Biochemist: What is the target?

Structural biologist: A STAS domain-containing protein from Streptomyces. The site is a largely helical surface with adjoining loops and strands. Every structure and outcome here is a prediction, with no binding measurements behind it.

Biochemist: The target sequence is: MTTSPDAEPHAASPSPGPRRTVRLALTGDLDHDTCGDLLRQVRLALREHEGAEELRLDCGELGAVDSMGLSTLLQIHREACRDGIGFRLDDIGPVLKRLLDLTGTYEHLHASQGPTTAADGQHP

Our starting antibody Fv is: VH: EVKLDETGGGLVQPGRPMKLSCVASGFNFERHNINWVRQSPEKGLEWVAQIRNPGLFYETYYSDSVKGRFTISRDDSKSSVYLQMNNLRAEDMGIYYCTSKGLKNFYWGQGTLVTVSA VL: DVVMTQTPLSLPVSLGDQASISCRSSQSVVDDDGYSELHWYLQKPGQSPKLLIYKGSNRASGVPDRFSGSGSGTDFTLKISRVEAEDLGVYFCSQDSEDTQTFGGGTKLEIK

The predicted pose of the binder on its target:
């Protein structure tokens, strides 16, 4: 059984989901063929959501991410921060984690989430 | 019930310093970029300074008319932003607003009057 | 610096008329995210400015649908389809597409 039903950003699931959070599930590869669609989906979801204060991108079903895909995540983060919207990547897999670590972008993408515990130990 | 409360205005002599404060409530202040905007009859609305949230590295920006004299700062633990104004001039007089920008919500305080006069 | 030019400076109307206010910028106000960072405010006497339209064409919460914003790049228009008494005051446009913010000089909407 796949987890594809969990990928729907506003599924009819009875979850009480916070009214101020926009959730989008990322599925498949994020590259030059798909990054434009992701940008469009994020912008639309934020514009249509009443009172959005946080954006969560669920990376549990995310495939490969190339340099265009990373640039797109950075752009989404920048746009969210400019608009006072929190940003979070949920369920980061090891491939994406390695990419963020190698490029030094992990800390940047989490700066708008407020303080983290000392247990993470990765903050400068 | 969003609120931005500016304080610290008043009468000041030219060349003297003054510090403005703004306390926010009713929204997630630490995710917002905060500006000071002033209004005078001669120049209308004039942006003064901005301080960005931590996702944008707390970067600060100043209009050319105040650069080097004014310093914006914030304390997110107190939901507060400050404007330190040094070497005040007559052209700095006006109502100073603290403003906060989100995606759909652009908040303005009621303003605090700064009068620069002998 | 991005210069914002509003026209007209004064706009006398009768109640029920359509009103149109223009805002032009000296350079594009489209930010690197593709949005026009052009906003419209109304300031009533004794009050601070209040947001009407954000990012070119989006109405702020609680703003009646008789207000609409349009335009792109450097030329923007605020329209009021049927002016009501509570619409009177000074209208400002603003941009913050770069690291700075600038405002138009204002348009006073008043009963003729």
């Amino acid at each position: 059984m796949t987890t594809s039903p969990d990928a729907e950003p506003h599924a009819a699931s009875p979850s009480p989901g916070p009214r101020r959070t926009v959730r989008l599930a990322l599925t498949g590869d994020l590259d030059h063929d798909t990054c434009g669609d992701l940008l469009r989906q994020v912008r639309l979801a934020l514009r249509e959501h009443e009172g959005a204060e946080e954006l969560r991108l669920d990376c549990g079903e995310l495939g490969a991410v190339d340099s265009m895909g990373l640039s797109t995540l950075l752009q989404i983060h920048r746009e969210a921060c400019r608009d006072g919207i929190g940003f979070r990547l949920d369920d980061i897999g090891p491939v994406l984690k390695r990419l963020l670590d190698l490029t030094g972008t992990y800390e940047h993408l989490h700066a708008s989430q407020g303080p983290t515990t000392a247990a993470d130990g990765q903050h400068p | 019930e969003v609120k931005l409360d500016e304080t610290g205005g008043g009468l000041v002599q030219p060349g003297r310093p003054m510090k403005l404060s703004c306390v926010a409530s009713g929204f997630n202040f630490e995710r917002h970029n905060i500006n000071w905007v002033r209004q005078s009859p001669e120049k209308g609305l004039e942006w003064v300074a901005q301080i960005r949230n931590p996702g944008l590295f707390y970067e600060t920006y100043y209009s050319d008319s105040v650069k080097g004299r004014f310093t914006i700062s914030r304390d997110d633990s107190k939901s507060s932003v400050y404007l330190q104004m040094n070497n005040l001039r007559a052209e700095d007089m006006g109502i100073y607003y603290c403003t906060s920008k989100g995606l759909k919500n652009f908040y303005w305080g009621q303003g605090t009057l700064v009068t620069v006069s002998a | 610096d991005v210069v914002m030019t509003q026209t007209p400076l004064s706009l006398p109307v009768s109640l029920g008329d359509q009103a149109s206010i223009s805002c032009r910028s000296s350079q594009s106000v489209v930010d690197d995210d593709g949005y026009s960072e052009l906003h419209w405010y109304l300031q009533k006497p004794g009050q601070s400015p209040k947001l009407l339209i954000y990012k070119g064409s989006n109405r702020a919460s609680g703003v009646p649908d008789r207000f609409s914003g349009s335009g792109s790049g450097t030329d923007f228009t605020l329209k009021i389809s049927r002016v009501e008494a509570e619409d009177l005051g000074v209208y400002f446009c603003s941009q913050d597409s770069e690291d700075t913010q600038t405002f138009g000089g204002g348009t006073k909407l008043e009963i003729k």

Numbering is sequential along each chain. H: and L: mark the heavy and light chains; target residues have no prefix. Each mutant is compared with the parent sequence, the best so far.

What happens with H:asparagine 33 to arginine, H:leucine 56 to valine, H:phenylalanine 57 to tyrosine and H:leucine 103 to tryptophan?

Structural biologist: Predicted binding is weaker, and no reliable pose emerges. In the parent, H:Leu56 rests against Cys81 and Arg82, H:Phe57 against His108, and H:Leu103 against Leu46, Asp83 and Ile85. Tryptophan might crowd that patch, but any of the mutations could be responsible.

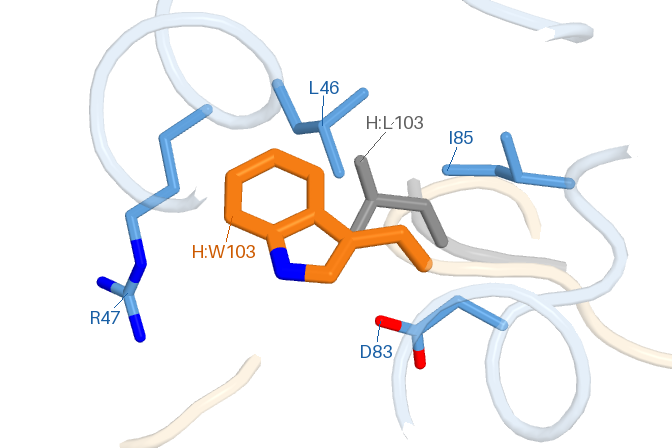
H:leucine 103 to tryptophan, overlaid on the parent pose near Leu46, Asp83 and Ile85, with the old side chain gray, the new orange and target residues blue. In every panel, a dashed line is a polar contact in that particular model; the text counts only contacts that most of the models share.

Biochemist: And H:histidine 32 to phenylalanine, H:leucine 103 to arginine and L:aspartate 96 to serine?

Structural biologist: These are predicted to strengthen binding, giving a new parent. H:Arg103, in CDR-H3, forms a salt bridge with Asp83 and hydrogen bonds to the Leu46 and His49 backbones. The other positions contribute little contact. The pose shifts and some salt bridges elsewhere disappear, so arginine's share is uncertain.

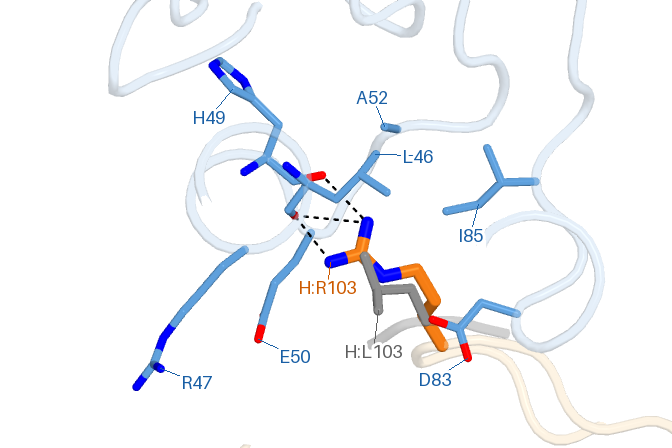
H:leucine 103 to arginine, with Leu46, His49 and Asp83.

Biochemist: What about H:phenylalanine 32 to serine, H:leucine 56 to isoleucine, H:phenylalanine 57 to serine and L:tyrosine 54 to asparagine?

Structural biologist: Predicted binding is far weaker, with no dependable placement. Stripping away aromatic rings, including the one against His108, may cost packing, though no mutation is isolated.

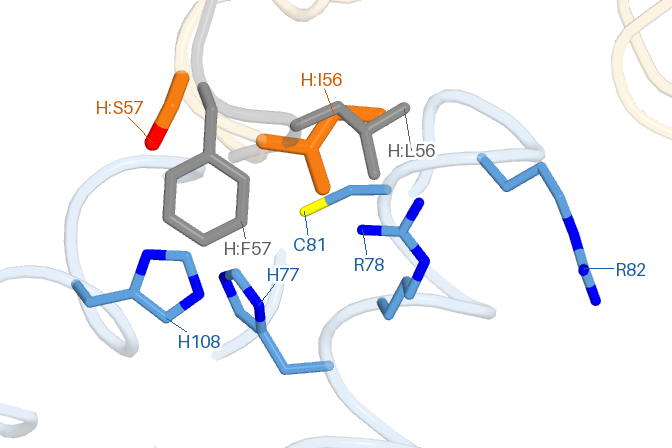
H:leucine 56 to isoleucine and H:phenylalanine 57 to serine, with Arg78, Cys81 and His108.

Biochemist: H:arginine 31 to asparagine, alone?

Structural biologist: It is predicted to be very harmful, leaving the pose unresolved. This CDR-H1 arginine lies over Gly84 and Gly86 and hydrogen bonds to the Glu53 and Ser112 backbones. Asparagine is probably too short to span them.

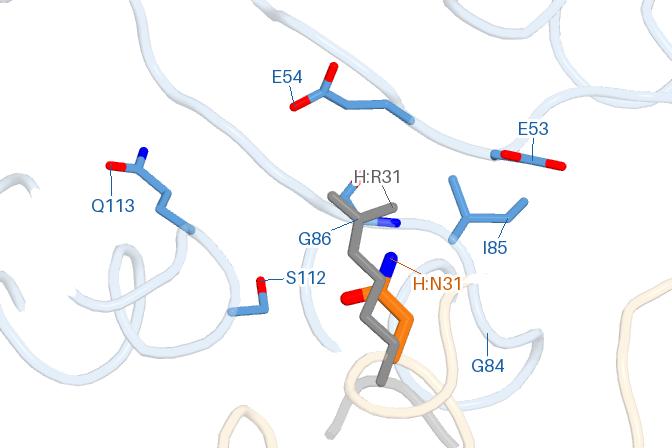
H:arginine 31 to asparagine, with Glu53, Gly84, Gly86 and Ser112.

Biochemist: How about H:arginine 103 back to leucine, with L:tyrosine 35 to glutamate?

Structural biologist: The pair is predicted to boost binding and is kept. Leucine again nestles against Leu46 and Ile85, with a backbone hydrogen bond to Asp83. In CDR-L1, L:Glu35 replaces packing on Arg47 with a salt bridge, and the shifted pose lets H:Lys104 bond to the Arg47 and His49 backbones. Both leucine and arginine at H:103 appear in improved mutants, so neither is clearly superior.

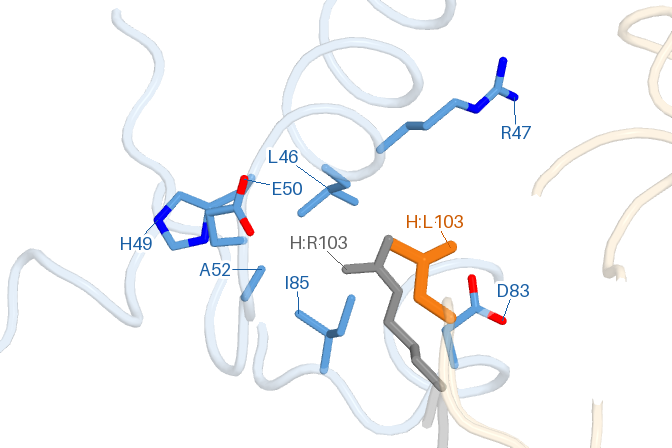
H:arginine 103 to leucine, with Leu46, Asp83 and Ile85.

Biochemist: What does H:lysine 101 to arginine do?

Structural biologist: It is predicted to be helpful and carries forward. The Asp83 salt bridge survives, and the broad guanidinium group may explain new packing against Arg82 despite their like charges. The pose adjusts, with L:Asp31 gaining a salt bridge to Arg43.

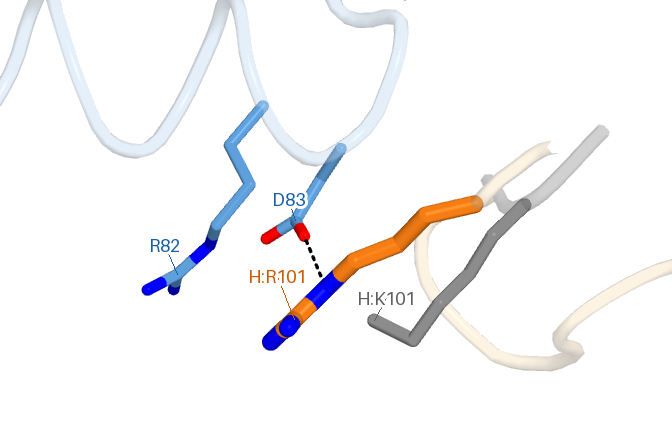
H:lysine 101 to arginine, with Arg82 and Asp83.

Biochemist: And H:arginine 52 to tyrosine with H:proline 54 to lysine, in CDR-H2?

Structural biologist: Predicted binding is much stronger, making this the parent. H:Arg52 has no stable contact, whereas tyrosine packs against Arg82 and hydrogen bonds to it. H:Lys54 reaches Ser112, and as the antibody resettles, H:Asn33 bonds to the Cys81 and Arg82 backbones. A neutral ring plausibly suits this arginine-rich helix, although the mutations share the credit.

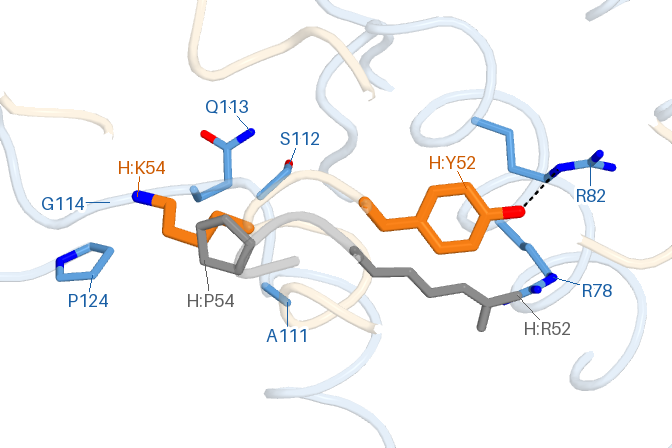
H:arginine 52 to tyrosine and H:proline 54 to lysine, with Arg78, Arg82 and Ser112.

Biochemist: What of H:glycine 55 to asparagine, L:aspartate 33 to lysine and L:serine 96 to aspartate?

Structural biologist: Together they are predicted to diminish binding. H:Asn55 touches Cys81 and Ser112 but loses glycine's backbone hydrogen bond to His77; H:Arg31 and H:Asn33 also lose bonds. The light-chain positions keep their contacts. Perhaps the loop needs glycine's flexibility, or lysine is unwelcome near the target's arginines.

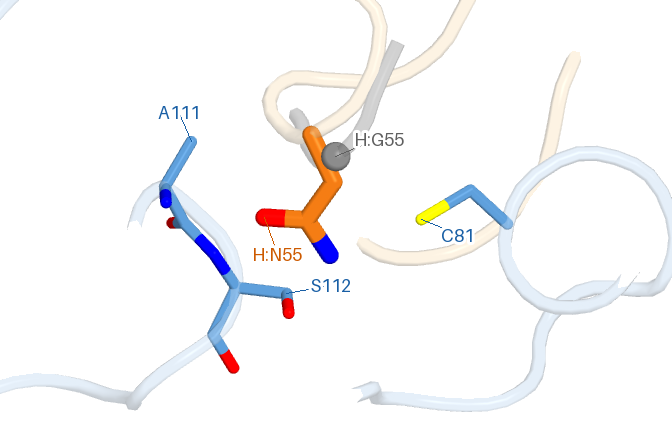
H:glycine 55 to asparagine, with Cys81, Ala111 and Ser112.

Biochemist: L:aspartate 33 to asparagine?

Structural biologist: It is predicted to be harmless, with no clear gain, so the parent stays. Packing on Leu39 gives way to glancing contacts around Arg40 and Arg43. Aspartate makes no salt bridge here, so its charge seems dispensable.

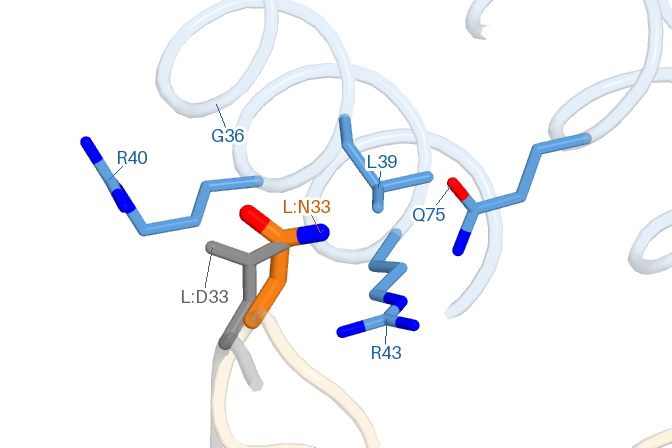
L:aspartate 33 to asparagine, with Leu39, Arg40 and Arg43.

Biochemist: Take H:asparagine 28 to arginine, H:arginine 31 to lysine, H:asparagine 33 to phenylalanine and L:serine 97 to aspartate.

Structural biologist: That mutant is expected to be a far weaker binder and cannot be placed convincingly. Phenylalanine cannot make H:Asn33's side-chain hydrogen bonds, and lysine may not reproduce H:Arg31's hold on the target backbone. The other positions only graze the target in the parent. Blame remains shared.

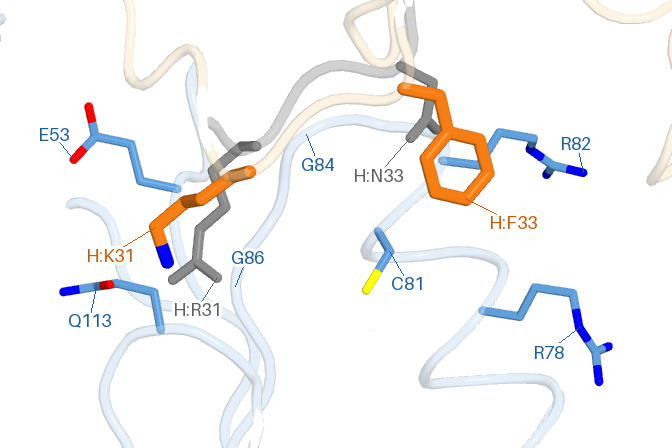
H:arginine 31 to lysine and H:asparagine 33 to phenylalanine, with Cys81, Arg82, Gly84 and Gly86.

Biochemist: What about H:arginine 101 to tyrosine?

Structural biologist: It is predicted to weaken binding. Tyrosine merely brushes Arg82 and gives up the Asp83 salt bridge, suggesting that the positive charge is worth its awkward proximity to Arg82.

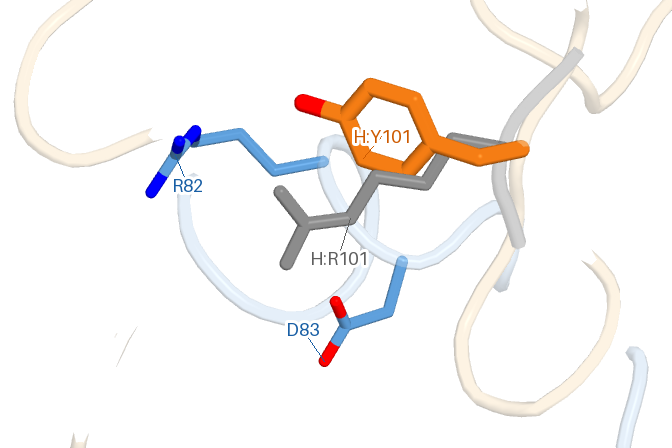
H:arginine 101 to tyrosine, with Arg82 and Asp83.

Biochemist: And H:tyrosine 58 to methionine, H:arginine 101 to glutamine, H:glycine 102 to lysine and H:leucine 103 to arginine?

Structural biologist: Predicted binding is much weaker. H:Lys102 pairs with Glu53 and H:Arg103 with Asp83, but H:Gln101 loses contact, while H:58 has no steady partner either way. The pose moves, and H:Lys104 leaves Arg47 for Glu50. The new salt bridges apparently fail to repay the disruption.

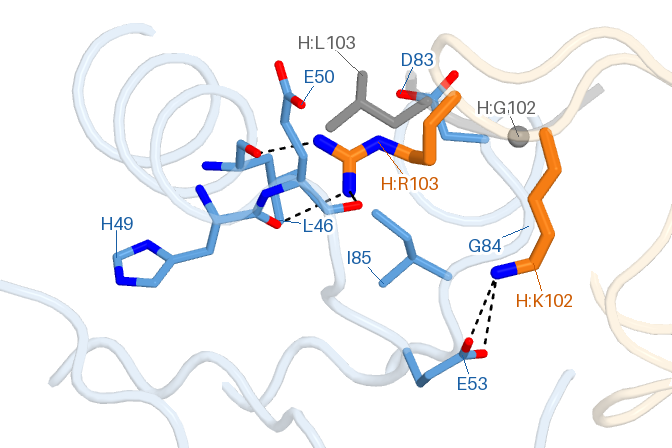
H:glycine 102 to lysine and H:leucine 103 to arginine, with Glu50, Glu53 and Asp83.

Biochemist: How do L:aspartate 31 to glutamate and L:tyrosine 54 to glutamine fare?

Structural biologist: They are predicted to be harmful. L:Glu31 loses the Arg43 salt bridge despite keeping its charge, and framework position L:54 loses a faint touch on Arg47. In the altered pose, L:Glu98 engages Arg78 and Arg82, but H:Arg101 releases Asp83. Side-chain length may matter at L:31, though the pair cannot be separated.

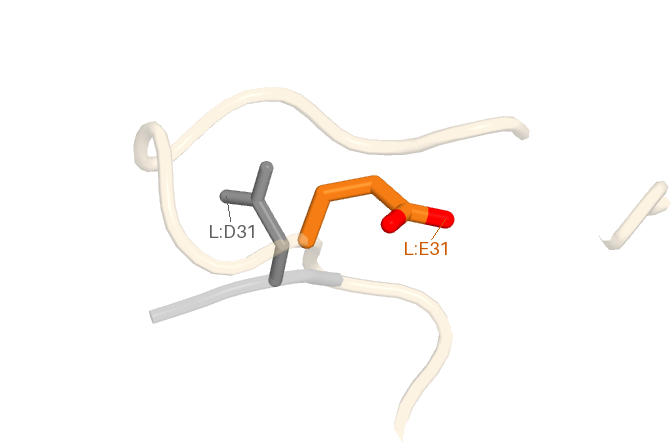
L:aspartate 31 to glutamate, with the parent overlaid on the new pose and no target residue near enough to draw.

Biochemist: L:lysine 55 to glutamine, in CDR-L2?

Structural biologist: This is predicted to diminish binding. A salt bridge with Asp83 is exchanged for a hydrogen bond to Arg47, and L:Ser96 loses its bond to Arg82. Again, Asp83 seems to favor positive partners.

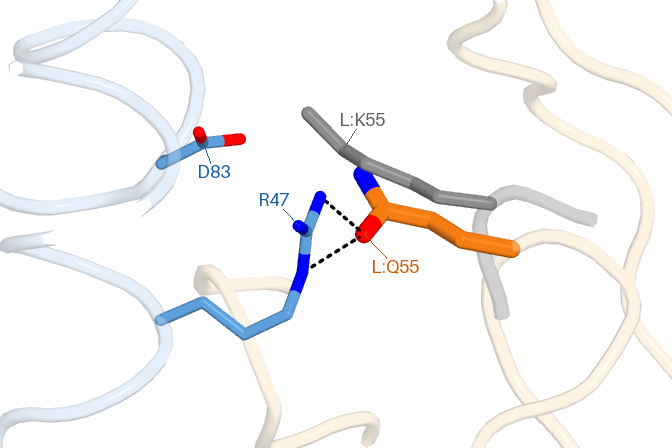
L:lysine 55 to glutamine, with Arg47 and Asp83.

Biochemist: What about H:phenylalanine 32 to histidine, L:aspartate 33 to asparagine, L:glycine 34 to glutamate and L:serine 96 to aspartate?

Structural biologist: This is expected to be a stronger binder and becomes the parent. L:Asn33 now hydrogen bonds to Arg40, and L:Asp96 adds a salt bridge to its backbone bond with Arg82. H:His32 and L:Glu34 make no lasting contact. Since L:Asn33 alone is neutral and L:Asp96 also appears in a weaker mutant, the benefit may depend on the combination.

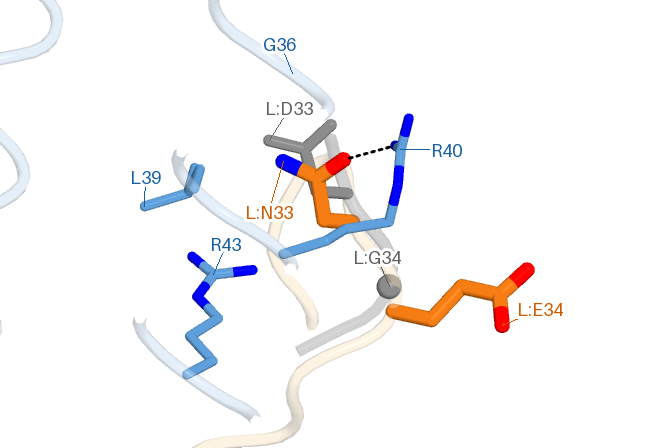
L:aspartate 33 to asparagine and L:glycine 34 to glutamate, with Leu39, Arg40 and Arg43.

Biochemist: Which design is best overall?

Structural biologist: That one, with a confidently modelled interface and far stronger predicted binding than the start. Its net changes are H:Tyr52, H:Lys54, H:Arg101, L:Asn33, L:Glu34 and L:Glu35.

Its sequence is: VH: EVKLDETGGGLVQPGRPMKLSCVASGFNFERHNINWVRQSPEKGLEWVAQIYNKGLFYETYYSDSVKGRFTISRDDSKSSVYLQMNNLRAEDMGIYYCTSRGLKNFYWGQGTLVTVSA VL: DVVMTQTPLSLPVSLGDQASISCRSSQSVVDDNEESELHWYLQKPGQSPKLLIYKGSNRASGVPDRFSGSGSGTDFTLKISRVEAEDLGVYFCSQDSEDTQTFGGGTKLEIK

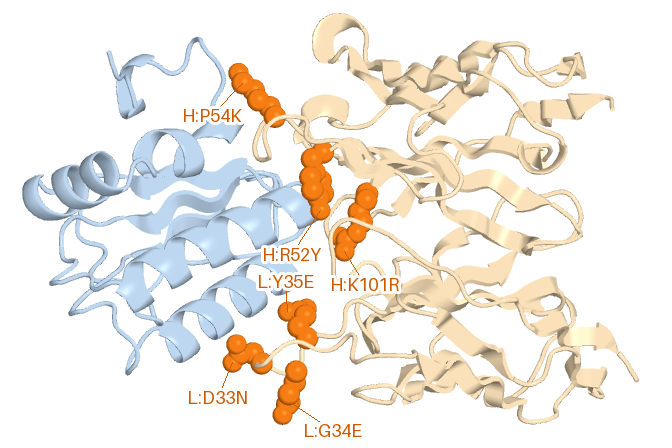
The final complex, with the target pale blue, the binder pale orange and side chains differing from the start as orange spheres.

Biochemist: So what does this target want?

Structural biologist: The predictions favor arginine at H:31 to reach the target backbone, and positive partners for Asp83: arginine at H:101 and lysine at L:55. Single mutations support those choices.

Evidence from combinations and contacts favors tyrosine at H:52 against Arg82, asparagine at H:33 and glycine at H:55 for bonds to the target backbone, and hydrophobic packing from H:Leu56, H:Phe57 and H:Leu103, although arginine can also serve at H:103. Acidic L:Asp31, L:Glu35, L:Asp96 and L:Asp99 complement Arg43, Arg82 and Arg78.

Avoid shortening H:31, neutralizing H:101 or L:55, and chasing extra salt bridges at the expense of established contacts.